Designing a minibinder against a DUF7344 domain-containing protein

The site on this Halobacteriales DUF7344 domain-containing protein mixes exposed aromatic and aliphatic side chains with hydroxyls and charges. A binder has to cover the nonpolar surface while giving the polar groups either a partner or access to water. All structures and binding effects described here came from calculation rather than experiment.

Target sequence: MVADIRSDDRRRRALARLAETERALPVSDLARQVAATERDEGVDDVPTDAVDTVRRDLFETHLPKLTATEVVDYDSQVGTVELATDDERLFADNGS

Starting binder, 90 residues: PSEYERLEEIKNILLEIAEKMGSLYEAVKKYGKLLSSGDKAVLAYAVQSFIFAVDYFILVYGKEMLTKEEIKKLKEAEKIAKKILKELKQ

At the start, binder helix 2 laid Y45, Q48, F52, D55, Y56 and L59 across the target's helical residues from R55 to T67 and its strand residue Y74. From binder helix 3, K75 and K82 hydrogen-bonded to target S76, and K89 paired with target E70. Each round mutated the best design so far, called the reference.

1. E3I+Q48V+E78D raised predicted affinity sharply and became the reference. Binder Q48 had rested on target T67 alone, whereas valine also reached P64 and A68, a patch that plausibly suits a compact nonpolar group. Binder position 3 stayed off the interface, and D78 only grazed it. Elsewhere, binder I51, K79 and K89 gained packing against target Y74, Q77 and E70 respectively, while K82 lost its hydrogen bond. Valine is an appealing explanation, but it was not tested alone.

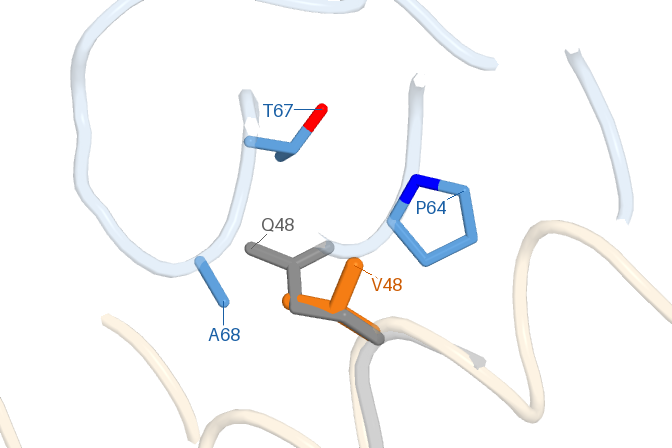
Q48V, with the old side chain in gray, the new one in orange, and target P64, T67 and A68 in blue. These views use one predicted model apiece and draw its polar contacts as dashes; the discussion ignores those that don't recur across predictions.

2. Y45F+D55L gave a far poorer predicted binder, with no reliable placement on the target. In the reference, binder Y45 lay against target P64 and A68, and D55 hydrogen-bonded to target Y74. Leucine cannot make that bond, although the missing Y45 hydroxyl may also have mattered.

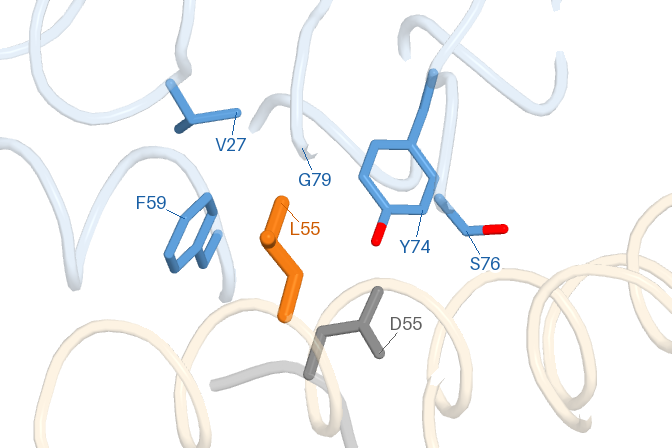
D55L with nearby target residues, including F59, Y74 and S76.

3. With F52S+K75T+K89H, the modelled interface deteriorated badly, leaving the bound arrangement uncertain. Binder F52 had sat among target F59, L63, P64, T67 and Y74, a surface that a small polar serine could hardly cover. Replacing the lysines also put their links to the target's S76 backbone and E70 at risk.

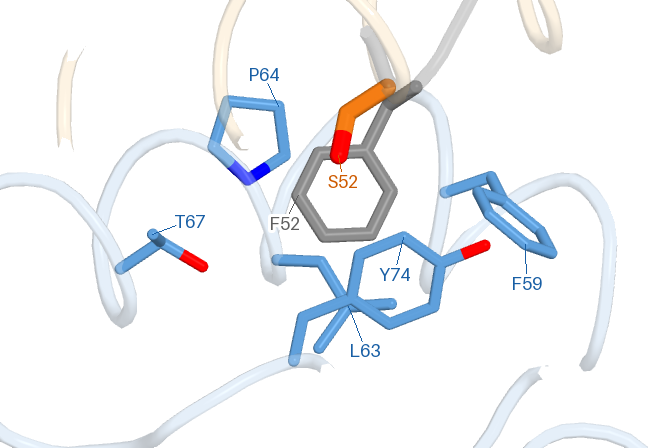
F52S beside target F59, L63, P64, T67 and Y74.

4. F52L+K75R lowered predicted affinity steeply, and no dependable complex emerged. Both mutations look conservative, but leucine lacks the broad, flat face of phenylalanine, and arginine donates hydrogen bonds with a different geometry from lysine. Either could have spoiled the fit.

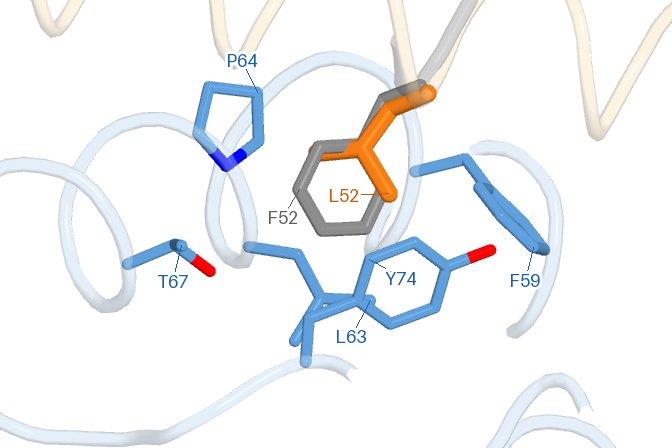
F52L and target residues F59, L63, P64, T67 and Y74.

5. F52K+D55Q made a much poorer predicted binder, whose position on the target was unresolved. Lysine would bring a charge into the largely nonpolar patch beneath binder F52. Glutamine can still hydrogen-bond, but may be too long to meet target Y74 as aspartate did.

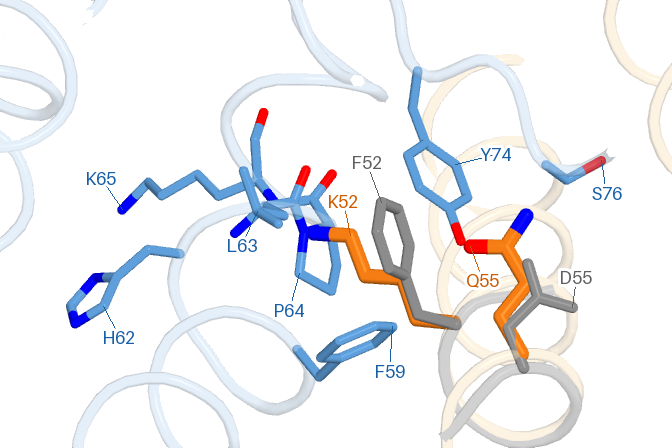
F52K+D55Q laid onto the earlier design's pose, with target residues including F59, L63, P64 and Y74.

6. After A46V+D55G+K89L, predicted affinity fell a long way. Glycine gave up the hydrogen bond to target Y74, and leucine touched target E70 without pairing with its charge. Binder position 46 made no lasting contact either way. Binder D78 gained hydrogen bonds to target S76 and Q77, while K75 lost its bond and Y45 left target A68. The lost polar pairs probably contributed, and glycine may also have loosened helix 2.

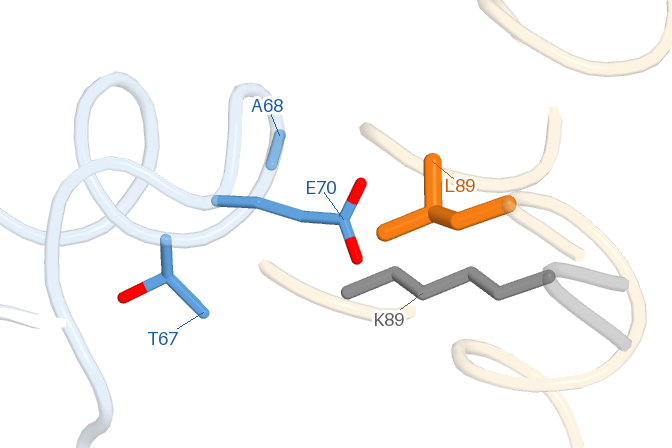
K89L next to target T67, A68 and E70.

7. D55L+Y56I caused a severe deterioration of the modelled interface, and the binder could not be placed with confidence. The hydrogen-bonding group facing target Y74 was again removed, this time along with the ring that had covered target R56 and F59. Branched aliphatic side chains may substitute poorly for both.

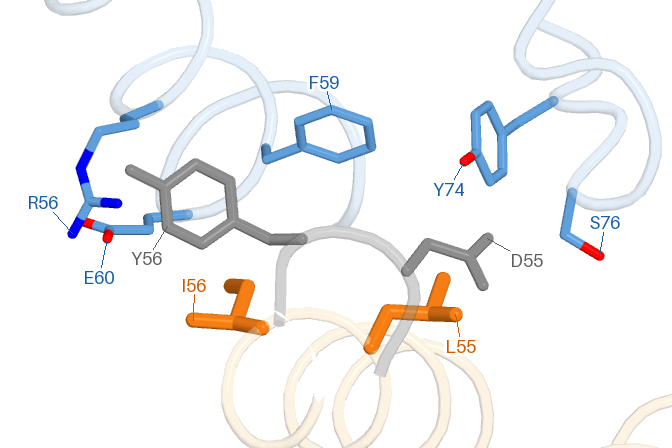
D55L+Y56I with target R56, F59, E60, Y74 and S76.

8. Y45L+D55E+K82A sent predicted affinity far down, with no trustworthy binding geometry. Binder K82 had only brushed target S76, so the likelier causes were the loss of the ring over target P64 and A68, or the longer acid facing target Y74.

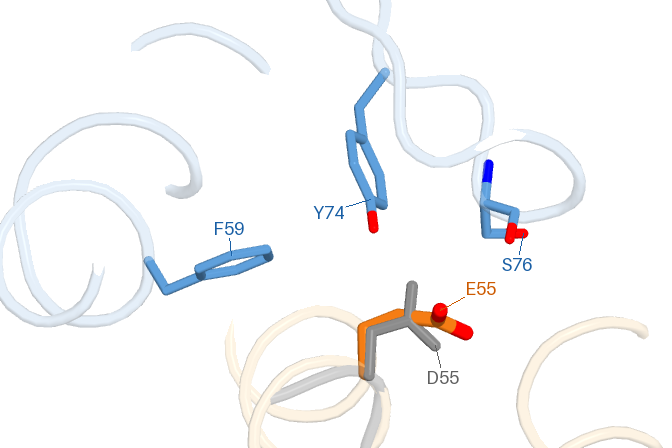
D55E near target F59, Y74 and S76.

9. I10E+K82Q produced a far better predicted binder and was carried forward as the reference. Binder position 10, in helix 1, had no steady contact before or after, and Q82 skimmed target S76 as lysine had. The differences lay elsewhere: binder D55 and D78 gained hydrogen bonds to S76, while K75 lost its backbone bond and K79 and K89 lost some packing. Carboxylates are good partners for a serine hydroxyl, which may have helped, but the mutated residues' own contacts do not explain the gain.

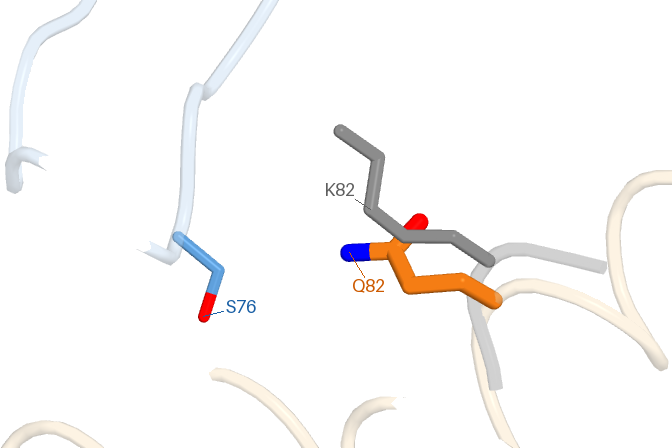
K82Q alongside target S76.

10. With F52V+Q82S, predicted affinity dropped heavily. Valine still touched target F59, P64 and Y74 but no longer reached L63 or T67, while binder position 82 lost only a marginal contact. Incomplete coverage of the central patch seems the likelier cause, in line with the other F52 replacements.

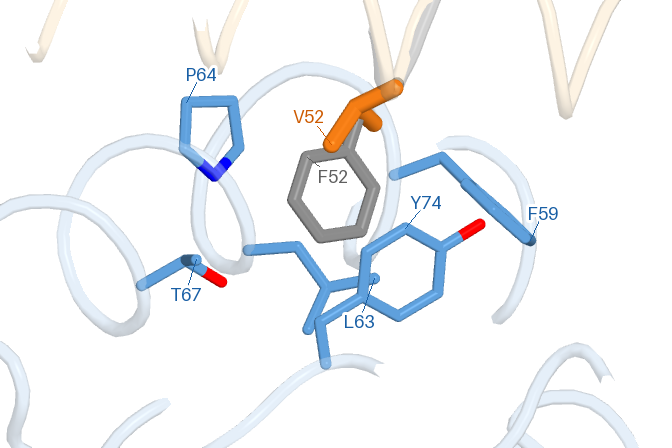
F52V among target F59, L63, P64, T67 and Y74.

11. Y56F+D78I left predicted affinity essentially unchanged, and the reference was kept. Phenylalanine covered target R56 and F59 as tyrosine had, while isoleucine forfeited the hydrogen bond to target S76. Unless opposing effects cancelled, neither that bond nor the binder's Y56 hydroxyl contributed much.

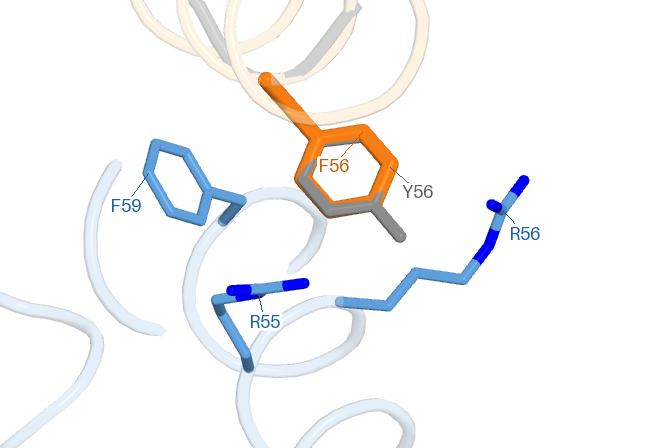
Y56F with target R55, R56 and F59.

12. I51E+V60F+K89N yielded a much poorer predicted binder. Binder E51 gained packing and a hydrogen bond to target S76, and F60 met target D52 and R55. However, binder D55 and D78 lost their bonds to S76, and N89 offered target E70 a hydrogen bond in place of a salt bridge. Crowding another acid around S76 may have cost more than the added contacts returned.

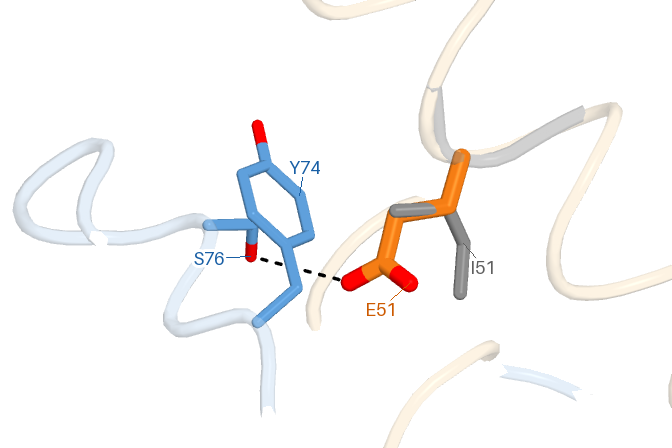
I51E beside target Y74 and S76.

13. Under L59F+K89F, the modelled interface deteriorated greatly. The binder's new phenylalanine at 59 kept contact with target R55 but lost target F59, so the larger side chain apparently fitted less well. Binder F89 lay against target A68 and E70, with no charge to sustain the salt bridge.

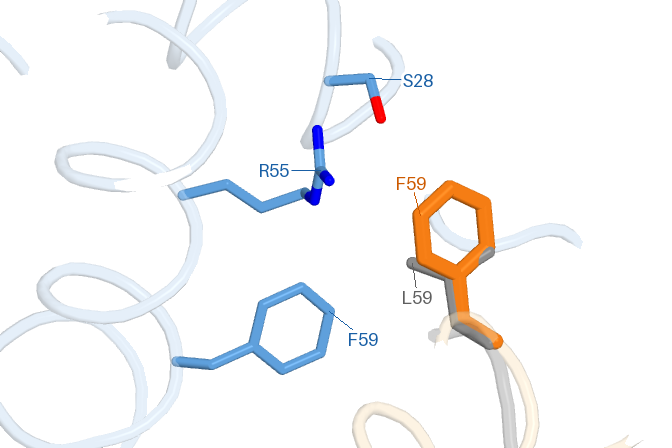
Binder mutation L59F with target S28, R55 and F59.

14. D55E+K89R brought a large fall in predicted affinity. Binder E55 kept the hydrogen bond to target Y74, but both it and D78 lacked the earlier bonds to target S76. Binder R89 retained the salt bridge and added a bond to the backbone of target T67. Since both charges were preserved, side-chain length at 55 is a reasonable suspect, though arginine cannot be cleared.

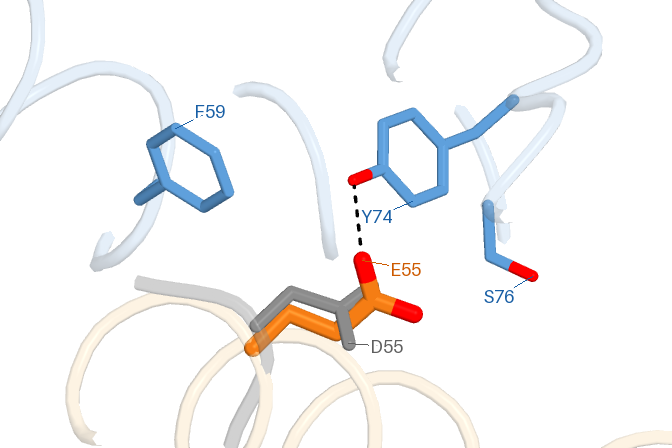
D55E shown against target F59, Y74 and S76.

15. D55W+Y56D was a far poorer predicted binder and had no credible docked arrangement. Tryptophan put a bulky ring where a short acid had bridged target Y74 and S76. Aspartate at 56 might have attracted target R56, but could offer little cover for target F59.

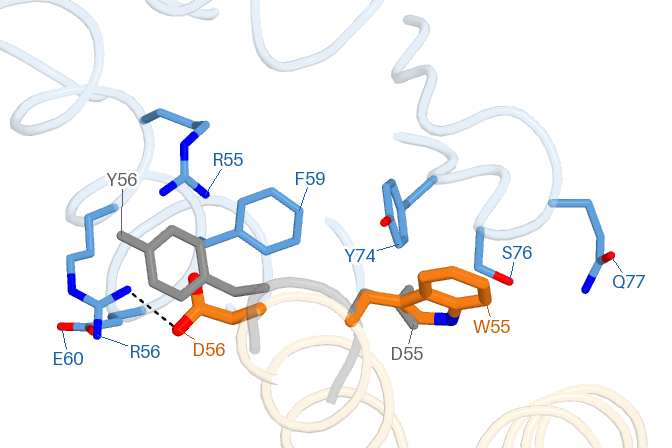
D55W+Y56D with target residues including R56, F59, Y74 and S76.

16. V48W+L59E+K72E cut predicted affinity sharply. Binder W48 kept target T67 and A68 but exchanged P64 for Y74. Binder E59 formed a salt bridge with target R55 while losing target F59, and position 72 remained out of contact. The new charge pair apparently could not make up for the altered nonpolar packing.

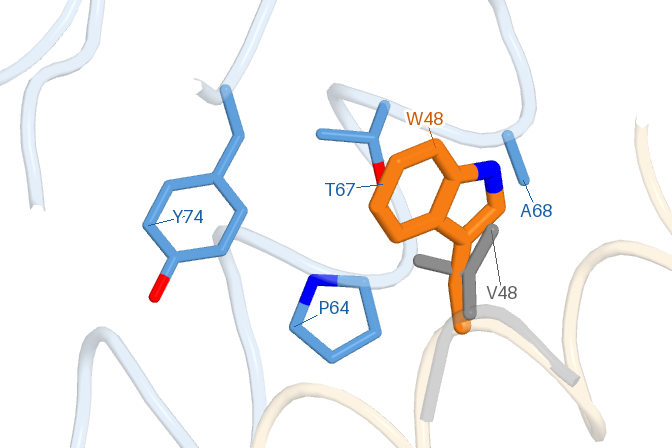
V48W near target P64, T67, A68 and Y74.

The best design was the one from round 9, carrying E3I+I10E+Q48V+E78D+K82Q. It was a far better predicted binder than the start, with a confidently modelled interface.

Final sequence: PSIYERLEEEKNILLEIAEKMGSLYEAVKKYGKLLSSGDKAVLAYAVVSFIFAVDYFILVYGKEMLTKEEIKKLKEADKIAQKILKELKQ

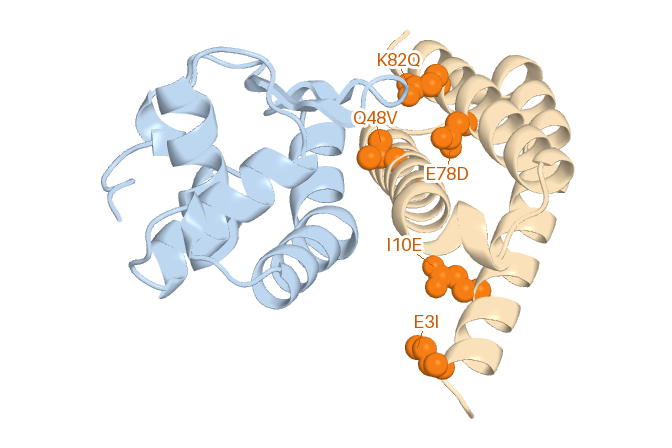
The final complex, with the target in pale blue, the binder in pale orange, and side chains that differ from the start as orange spheres.

Because mutations always came in groups, the preferences at individual positions are inferences. The predictions favor an interface carried by binder helix 2, with phenylalanine at 52 covering the central patch and a short aspartate at 55 bonding to target Y74 and S76. Around these, they favor tyrosine at 45 and a compact valine at 48 over target P64 and A68, plus tyrosine or phenylalanine at 56 and leucine at 59 against target F59. On binder helix 3, they favor lysine at 89 opposite target E70, while position 78 appears more tolerant. They argue against shrinking or charging F52, lengthening D55 or removing its carboxylate, crowding more acid around target S76, and trading well-fitted nonpolar contacts for extra bulk or a new salt bridge.